The starting design is an antibody Fv that lies across several strands and neighbouring loops of its target, Protein PHLOEM PROTEIN 2-LIKE A9-like, from malvids.

Target: MKQNRRQWNGTRSNDPVELVQVCWLEVTGSVEVKHGKKYQIGFKISLKADAFGWGGCPVFMMAKLGKKGKYTSRKMKPLDHLGKEAAEIPDEKVEILVPEQGENQLYFGLYEVWNGKWKGGLLIHHAFIREVK

Starting design: VH: QVQLVQSGAELKKPGASVKLSCKASGYTSTSNWISWVKQATGQGLEWIGEILPGDGYTYYNEKFKGRATLTADKSTSTAYMELRSLRSEDSAVYFCARFDNEDLAYIWGTGTTVTVSS VL: DIQMTQSPSSLSASVGDRVTITCKASDHLNIFFAWYQQKPGQAPRLLISGDDDLATGVPSRFSGSGTGKDYTLTISSLQPEDFATYYCQQFSGSYETFGGGTKVEIK

Predicted starting complex, target first:
């Protein structure tokens, strides 16, 4: 049984990353953001036609400022409602306000933990961190 | 500061149905999951199922599937659990609990006692 | 689904004792885990979220630790008001499941 864990440090490839056969989802990243600004955070993903194992498993989007910061989160319904067209998740965006001073390293991740099912066929196109007004 | 106020105690006969309510007060959003949990007298906690009020997605413990139905009314911030074909072993306190995005934990409602006796 | 095995099921201890309660998960949990205290006739009260985040208003004598599958709640110096039943909860898998509970009785 292989664990599959991905971390982004503010970079990404031109091609989506496929989770072919994994026992859980844990995709993380970090990026420096500007003080005093608000950001929307999420992932653009899709499921291949032969995707499997994503039903019945809730997914969590997590974000914090600094390694010791307090998480903000979004629990999402299982990903098996997604199709082959890339879509942004979560539907209701996670927003974080960066203080005028202090921690400005944003840590974020997408999690679904092993619950007895192998899973696969998830395509991760990119993470997004967008400044909003 | 969100509070979950549950409906009052219910006395039922075997074979009847009961519908329990769980009203959230304070700030809420459609992305806040509601779980329902059973606790029989002197017993532990048993998860019944969950609902995402925004789109009505539900997921049930197989033990309760077919007898329990979870619904939500977004306009009143109220979740409901209906339990059908009641038996004496359904006598319990039933809690609702709401996932708190900030604390990564559940905020529990006040509980509703259901007594099923002939 | 993920099973939670909680031990002991009950214990008796004196005021001032160090008390340790454990939960073992059947699968890896990450931070989607919580400890609750429940007194008779009341709803469960959050003590610790994640593996070690103490909830607001909870005395510092309560602490959590654990990784992966093994989680521990510690009460460093037991007080009379700590008479209660304690439950662990996982909420990462399809089912949310609870440990069987630990009834703590003060001698």
């Amino acid at each position: 049984m292989k664990q599959n864990r991905r971390q982004w440090n503010g970079t990404r490839s031109n091609d989506p990353v496929e989770l072919v056969q994994v026992c859980w989802l844990e995709v993380t990243g970090s990026v420096e953001v500007k003080h005093g600004k608000k950001y929307q955070i999420g992932f653009k993903i899709s499921l291949k036609a032969d995707a499997f194992g994503w039903g019945g498993c809730p997914v969590f989007m997590m974000a914090k400022l600094g390694k010791k910061g307090k998480y903000t989160s979004r629990k999402m319904k299982p990903l098996d409602h997604l199709g082959k067209e890339a879509a942004e998740i979560p539907d209701e965006k996670v927003e974080i306000l960066v203080p005028e001073q202090g921690e400005n390293q944003l840590y974020f991740g997408l999690y679904e933990v092993w619950n007895g099912k192998w899973k696969g066929g998830l395509l991760i196109h990119h993470a997004f961190i967008r400044e909003v007004k | 500061q969100v509070q979950l106020v549950q409906s009052g105690a219910e006395l039922k006969k075997p074979g009847a149905s009961v519908k329990l309510s769980c009203k959230a007060s304070g700030y809420t959003s459609t992305s806040n999951w509601i779980s329902w949990v059973k606790q029989a007298t002197g017993q532990g906690l048993e998860w019944i199922g969950e609902i995402l009020p925004g789109d009505g997605y539900t997921y049930y413990n197989e033990k309760f599937k077919g007898r329990a139905t979870l619904t939500a009314d977004k306009s009143t911030s109220t979740a409901y659990m209906e339990l059908r074909s009641l038996r004496s072993e359904d006598s319990a306190v039933y809690f609702c609990a709401r996932f708190d995005n900030e604390d990564l934990a559940y905020i529990w409602g006040t509980g509703t006692t259901v007594t099923v006796s002939s | 689904d993920i099973q939670m095995t909680q031990s002991p099921s009950s214990l008796s201890a004196s005021v001032g004792d160090r008390v340790t309660i454990t939960c073992k998960a059947s699968d890896h949990l990450n931070i989607f885990f919580a400890w609750y205290q429940q007194k008779p006739g009341q709803a469960p009260r959050l003590l610790i979220s994640g593996d070690d985040d103490l909830a607001t208003g909870v005395p510092s004598r309560f602490s959590g630790s654990g990784t992966g599958k093994d989680y521990t709640l510690t009460i460093s110096s037991l007080q009379p008001e700590d008479f209660a039943t304690y439950y662990c909860q996982q909420f990462s898998g399809s089912y949310e499941t609870f440990g069987g509970g630990t009834k703590v009785e003060i001698k």

Numbering is sequential along each chain, and residues not identified as heavy-chain or light-chain belong to the target. Heavy-chain W33, E50, F99 and Y106 gather around target K75, joined by light-chain E96. Heavy-chain D55 and D103 form salt bridges with K77 and K70, while heavy-chain N101 pairs backbone to backbone with S73. Heavy-chain F99 and L104 and light-chain F32 share a hydrophobic patch comprising F60, M62 and V113.

All structures here are model-generated, and every effect on binding is predicted by scoring them, not measured.

## Mutant 1

Q: What comes of heavy-chain S31→N + E102→Q?

A: It scores level with the start, which remains the current lead. Heavy-chain N31 leaves R74 but still hydrogen-bonds to E92, through its backbone. Heavy-chain Q102 loses the hydrogen bond to T72. New contacts, including heavy-chain L52 against K77, may compensate.

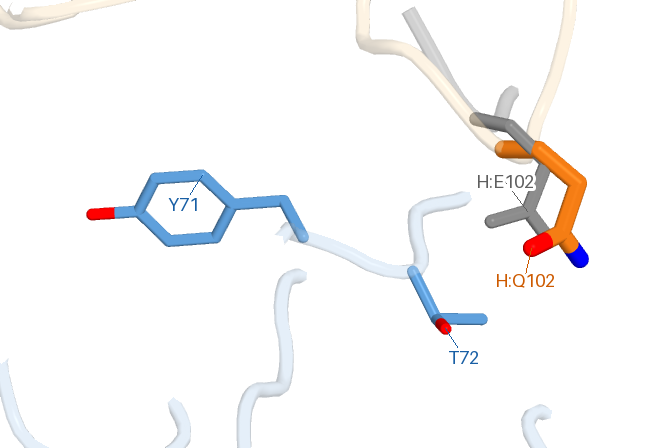
Heavy-chain E102→Q beside target Y71 and T72, with the old side chain gray, the new one orange and target residues blue. Dashes in these pictures mark polar contacts in a single prediction; the description keeps to bonds found in a majority of the models.

## Mutant 2

Q: How does heavy-chain L104→S + light-chain D27→V + L29→F + F91→G fare?

A: It scores below the current lead. Light-chain F29 reaches M62, Y111, V113 and W114, but the small, polar heavy-chain S104 gives up M62, and light-chain V27 loses the hydrogen bond to W114. The binder shifts, and heavy-chain F99 leaves F60. These losses probably outweigh the new packing.

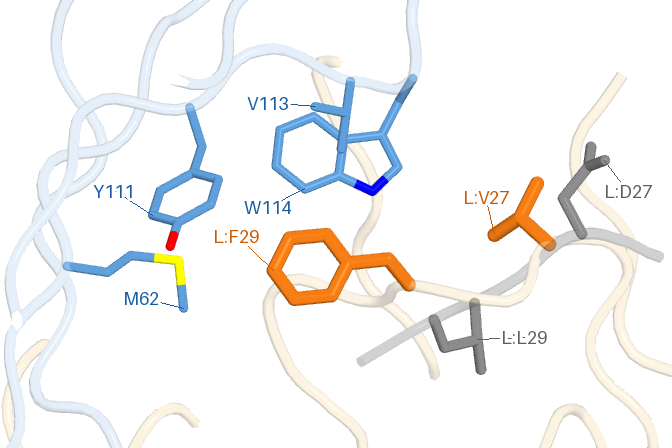
Light-chain L29→F + D27→V near target M62, Y111, V113 and W114, with the old binder laid onto the new pose.

## Mutant 3

Q: What about heavy-chain S31→N + L104→F + light-chain N30→G + D53→N?

A: It outperforms the start in silico and becomes the current lead, carrying all four changes forward. Where leucine met only M62, heavy-chain F104 rests against F60, M62, Y71 and S73. A broad ring plausibly suits this largely hydrophobic surface, though its contribution is not isolated. Light-chain N53 begins to brush the loop around K70, light-chain G30 makes no lasting contact, and heavy-chain N31 only grazes E92.

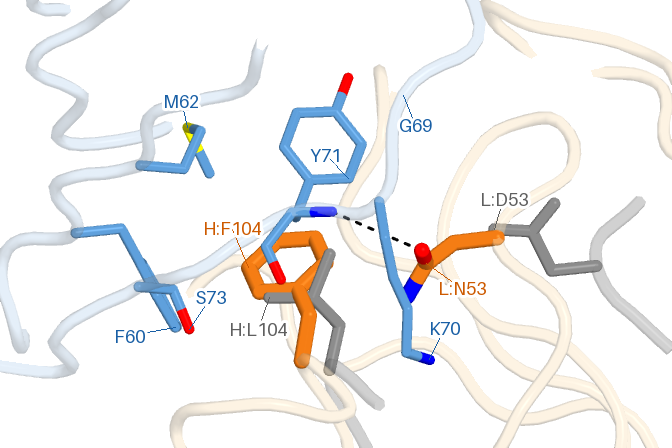
Heavy-chain L104→F + light-chain D53→N with target F60, M62, K70, Y71 and S73.

## Mutant 4

Q: Where does heavy-chain N101→H + F104→Y land?

A: It scores below the current lead. Heavy-chain H101 keeps the backbone pairing with S73 and adds a hydrogen bond to R74. Heavy-chain Y104 retains M62 and Y71 but loses F60 and S73, suggesting that the added hydroxyl fits this patch poorly. Either change could contribute.

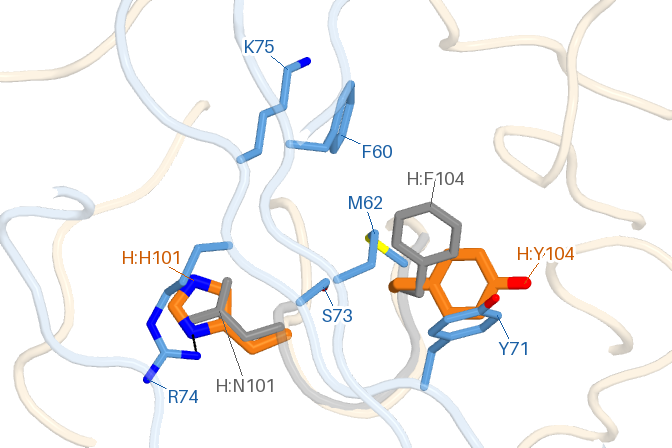
Heavy-chain N101→H + F104→Y with target F60, M62, Y71, S73 and R74.

## Mutant 5

Q: What follows from heavy-chain D55→E + N101→F + F104→Y + light-chain L54→I?

A: The mutant scores far below the current lead. The replaced residues held K77, S73, the F60 patch and K70, respectively. The binder can no longer be placed reliably, so there are no new contacts to explain the drop.

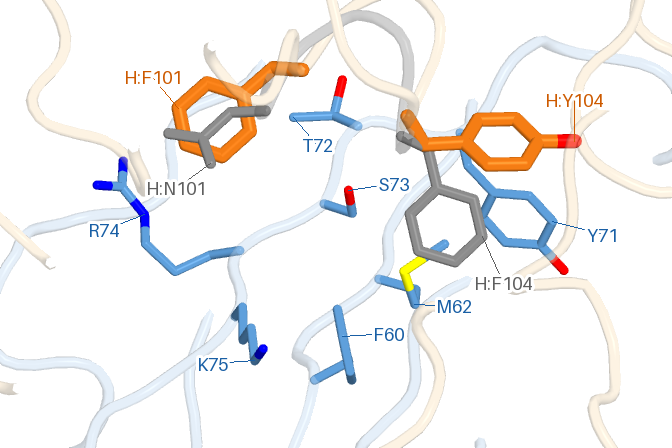
Heavy-chain N101→F + F104→Y with target F60, M62 and Y71 through K75.

## Mutant 6

Q: And heavy-chain E50→W + light-chain S92→W?

A: It underperforms by a wide margin in silico, and its position on the target is uncertain. Heavy-chain E50 formed a salt bridge with K75, which a bulky, neutral tryptophan cannot supply. That is a plausible cost, although light-chain S92, previously against V113, also grows considerably.

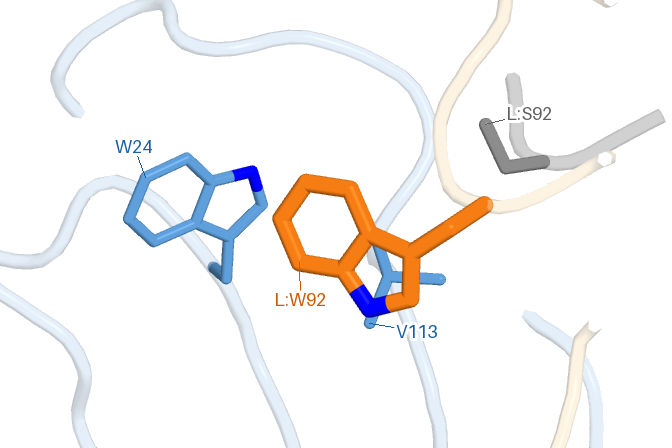
Light-chain S92→W with target W24 and V113.

## Mutant 7

Q: How does heavy-chain N32→R + D55→F compare?

A: It scores far below the current lead, with no dependable placement. Heavy-chain F55 removes the acid that paired with K77, and heavy-chain R32 puts positive charge where asparagine skimmed K75. Both seem ill suited to this lysine-rich face.

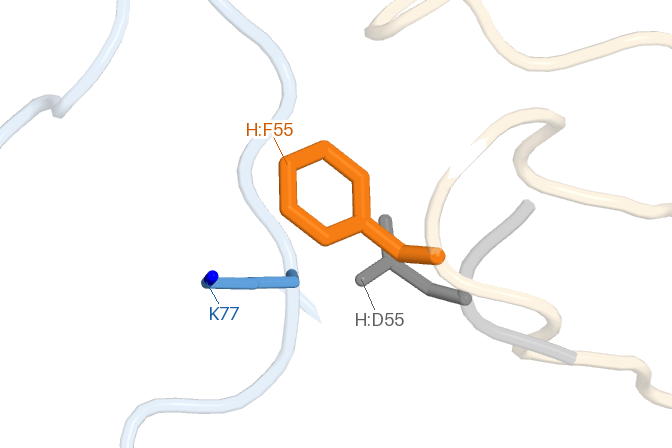
Heavy-chain D55→F with target K77.

## Mutant 8

Q: What happens with heavy-chain Y57→S + light-chain D27→E + D51→G + F91→V?

A: In silico, it greatly underperforms the current lead. Heavy-chain S57 keeps K77 but loses P78, light-chain V91 only brushes F60, and light-chain G51 drops a faint contact with Y71. Light-chain E27 settles against W114, but the binder shifts and heavy-chain F99 leaves F60. Removing the two rings may take away support for the original orientation.

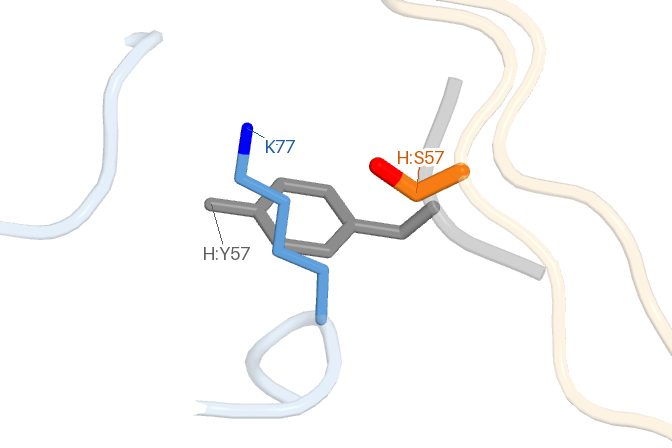
Heavy-chain Y57→S near target K77, with the old binder laid onto the new pose.

## Mutant 9

Q: What does heavy-chain F99→Y + light-chain S92→W do?

A: It scores about the same as the current lead and is not kept. Heavy-chain Y99 retains F60 and K75 and adds a hydrogen bond to S73. Light-chain W92 extends from V113 onto W24, Y111 and W114. The contacts do not explain why this brings no gain. Since that tryptophan is tolerated here, heavy-chain E50→W becomes the likelier problem in mutant 6.

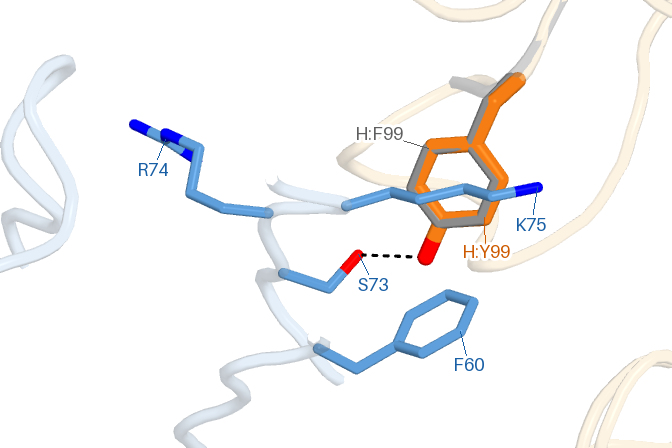
Heavy-chain F99→Y with target F60, S73, R74 and K75.

## Mutant 10

Q: How about light-chain I31→P + S92→G?

A: It scores above the current lead and replaces it, so both changes carry forward. Light-chain P31 keeps isoleucine's contacts with M62 and Y71, while light-chain G92 only skims V113 and nearby residues. The gains appear elsewhere: light-chain D51 forms a salt bridge with K64 and a hydrogen bond with Y71, and light-chain I2 meets W114. Proline restricts a backbone and glycine frees it, so together they may reseat the loops, even as light-chain F91 loosens from F60.

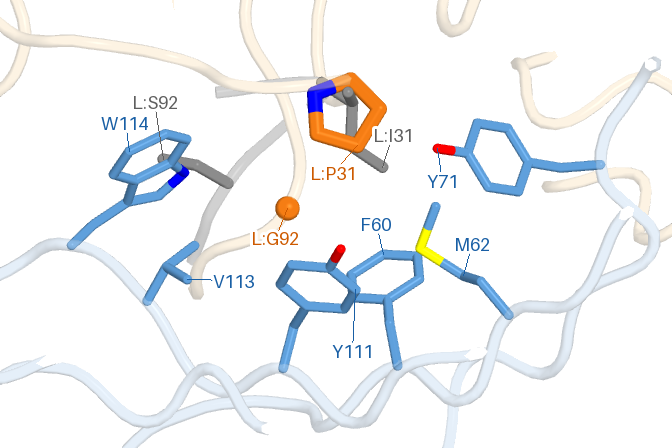
Light-chain I31→P + S92→G with target F60, M62, Y71, V113 and W114.

## Mutant 11

Q: Where does light-chain F91→L + G92→L stand?

A: It scores far below the current lead. Light-chain L91 still only grazes F60, and light-chain L92 now presses on W114. Meanwhile heavy-chain W33, Y57 and F99 lose P58, D80 and F60, respectively. Altered bulk in this light-chain loop may disturb the neighbouring chain's fit.

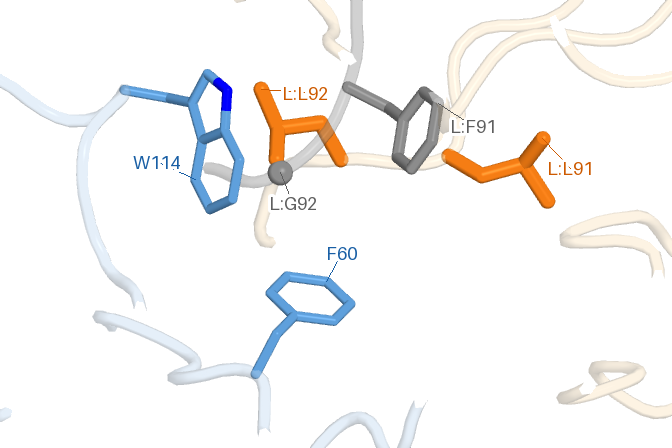
Light-chain F91→L + G92→L with target F60 and W114.

## Mutant 12

Q: What results from heavy-chain Y59→F + N101→T + light-chain F32→L + L54→P?

A: It underperforms the current lead severely in silico. Heavy-chain F59 leaves G56 and P58, and heavy-chain T101 loses the backbone hydrogen bonds to S73. Light-chain L32 keeps F60 and W114 but gives up M62, Y111 and V113, while light-chain P54 drops a slight contact with K70. With losses so widespread, no single change can be blamed.

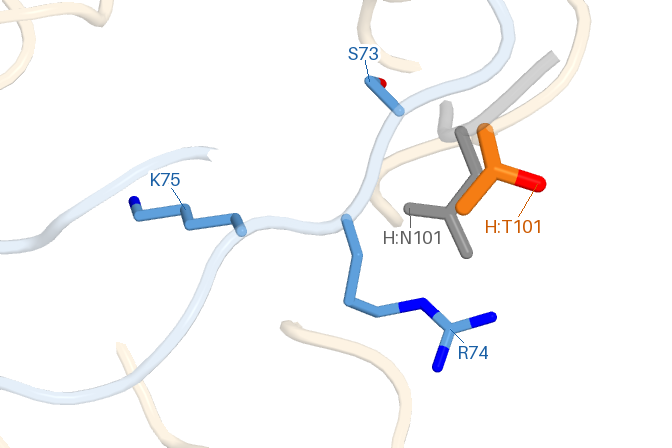
Heavy-chain N101→T with target S73, R74 and K75.

## Mutant 13

Q: And heavy-chain N101→W + light-chain G93→M?

A: This pair scores below the current lead. Heavy-chain W101 preserves the backbone bonds but moves its packing from S73 to R74 and E92. Light-chain M93 rests on V113 and W114, while light-chain I2 loses W114. The larger side chains may displace better-fitting contacts.

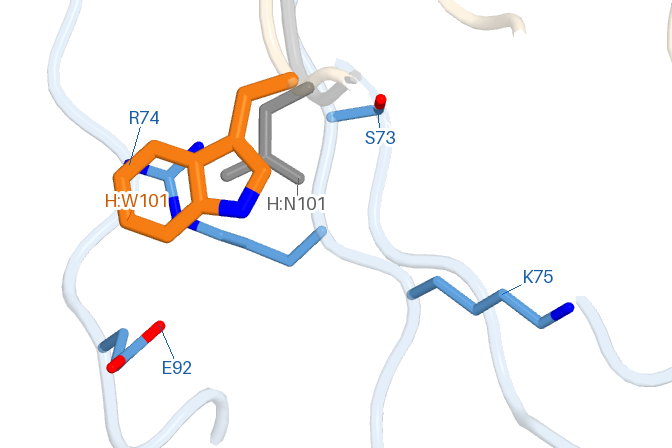
Heavy-chain N101→W with target S73, R74, K75 and E92.

## Mutant 14

Q: What is the effect of heavy-chain E102→Q + D103→E?

A: It scores on a par with the current lead, which stays. Heavy-chain Q102 keeps the hydrogen bond to T72, and heavy-chain E103 keeps the salt bridge to K70. Here the first contact apparently needs no charge, and the second accepts a longer acid.

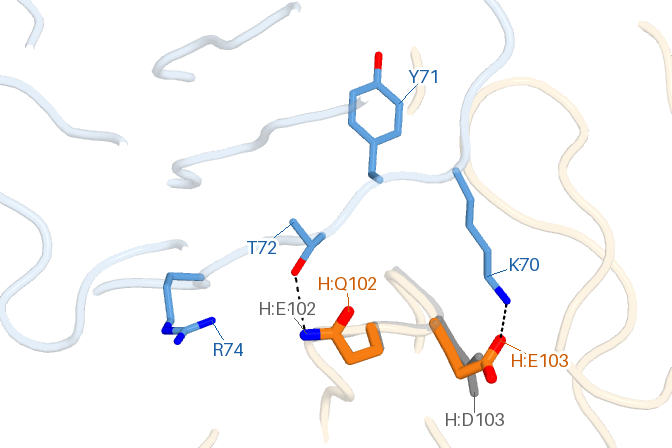
Heavy-chain E102→Q + D103→E with target K70, Y71, T72 and R74.

## Mutant 15

Q: How does heavy-chain E102→D + light-chain D51→S + T56→R + G92→A turn out?

A: It underperforms the current lead in silico. Heavy-chain D102 still bonds to T72, light-chain R56 remains at the fringe of K70, and light-chain A92 meets V113. However, light-chain S51 loses K64 and Y71, and light-chain N53 loses its hydrogen bonds to the K68 and G69 backbone. Losing this polar network is the likeliest cost.

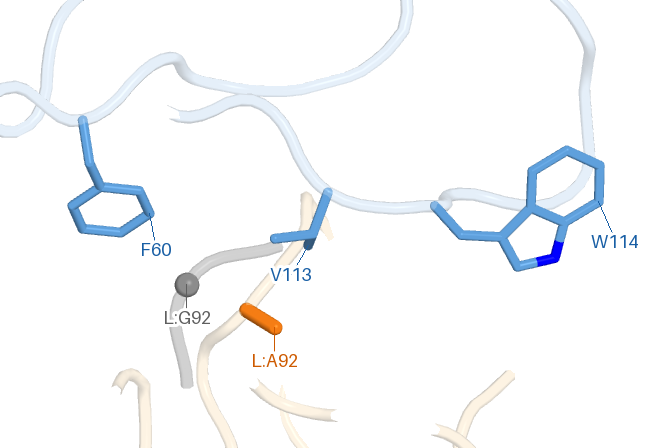
Light-chain G92→A with target F60, V113 and W114.

## Mutant 16

Q: What about heavy-chain E50→L + F99→L + light-chain N53→S + F91→V?

A: It scores far below the current lead. Heavy-chain L50 loses the K75 salt bridge, heavy-chain L99 keeps K75 but leaves F60, and light-chain S53 lets go of the K68 to K70 loop. The binder shifts, and a new backbone hydrogen bond from light-chain V91 to K75 appears to be little compensation.

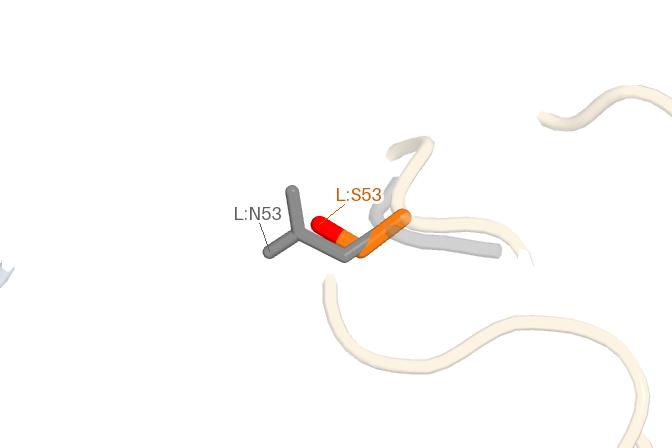
Light-chain N53→S, with the old binder laid onto the new pose and no target residue close enough to draw.

## The resulting design

The best design is mutant 10, which scores far above the start and has a confidently predicted interface. It carries heavy-chain S31→N + L104→F + light-chain N30→G + I31→P + D53→N + S92→G.

Final design: VH: QVQLVQSGAELKKPGASVKLSCKASGYTSTNNWISWVKQATGQGLEWIGEILPGDGYTYYNEKFKGRATLTADKSTSTAYMELRSLRSEDSAVYFCARFDNEDFAYIWGTGTTVTVSS VL: DIQMTQSPSSLSASVGDRVTITCKASDHLGPFFAWYQQKPGQAPRLLISGDDNLATGVPSRFSGSGTGKDYTLTISSLQPEDFATYYCQQFGGSYETFGGGTKVEIK

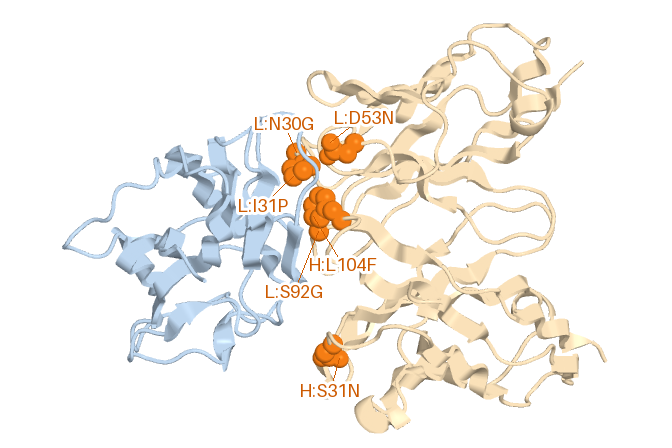
The whole final complex, with the target pale blue, the binder pale orange and side chains that differ from the start as orange spheres.

## What this target wants

The predictions favor acids facing the target's lysines: heavy-chain E50 at K75, heavy-chain D55 at K77, either acid at heavy-chain 103 for K70, and light-chain D51 at K64. They also favor aromatic cover, with heavy-chain F99 and F104 and light-chain F32 over the F60 patch, and heavy-chain W33, Y57 and Y59 around P58 and P78. Heavy-chain N101 and light-chain N53 supply hydrogen bonds to the target's backbone, and light-chain P31 and G92 are favored as a pair.

Because the changes came in groups, the cautions are inferences. The predictions argue against removing those acids, shrinking the interface rings, putting serine or tyrosine at heavy-chain 104, or replacing heavy-chain N101. Extra packing on W114 is no reliable gain, especially when it costs contacts around F60 and K75.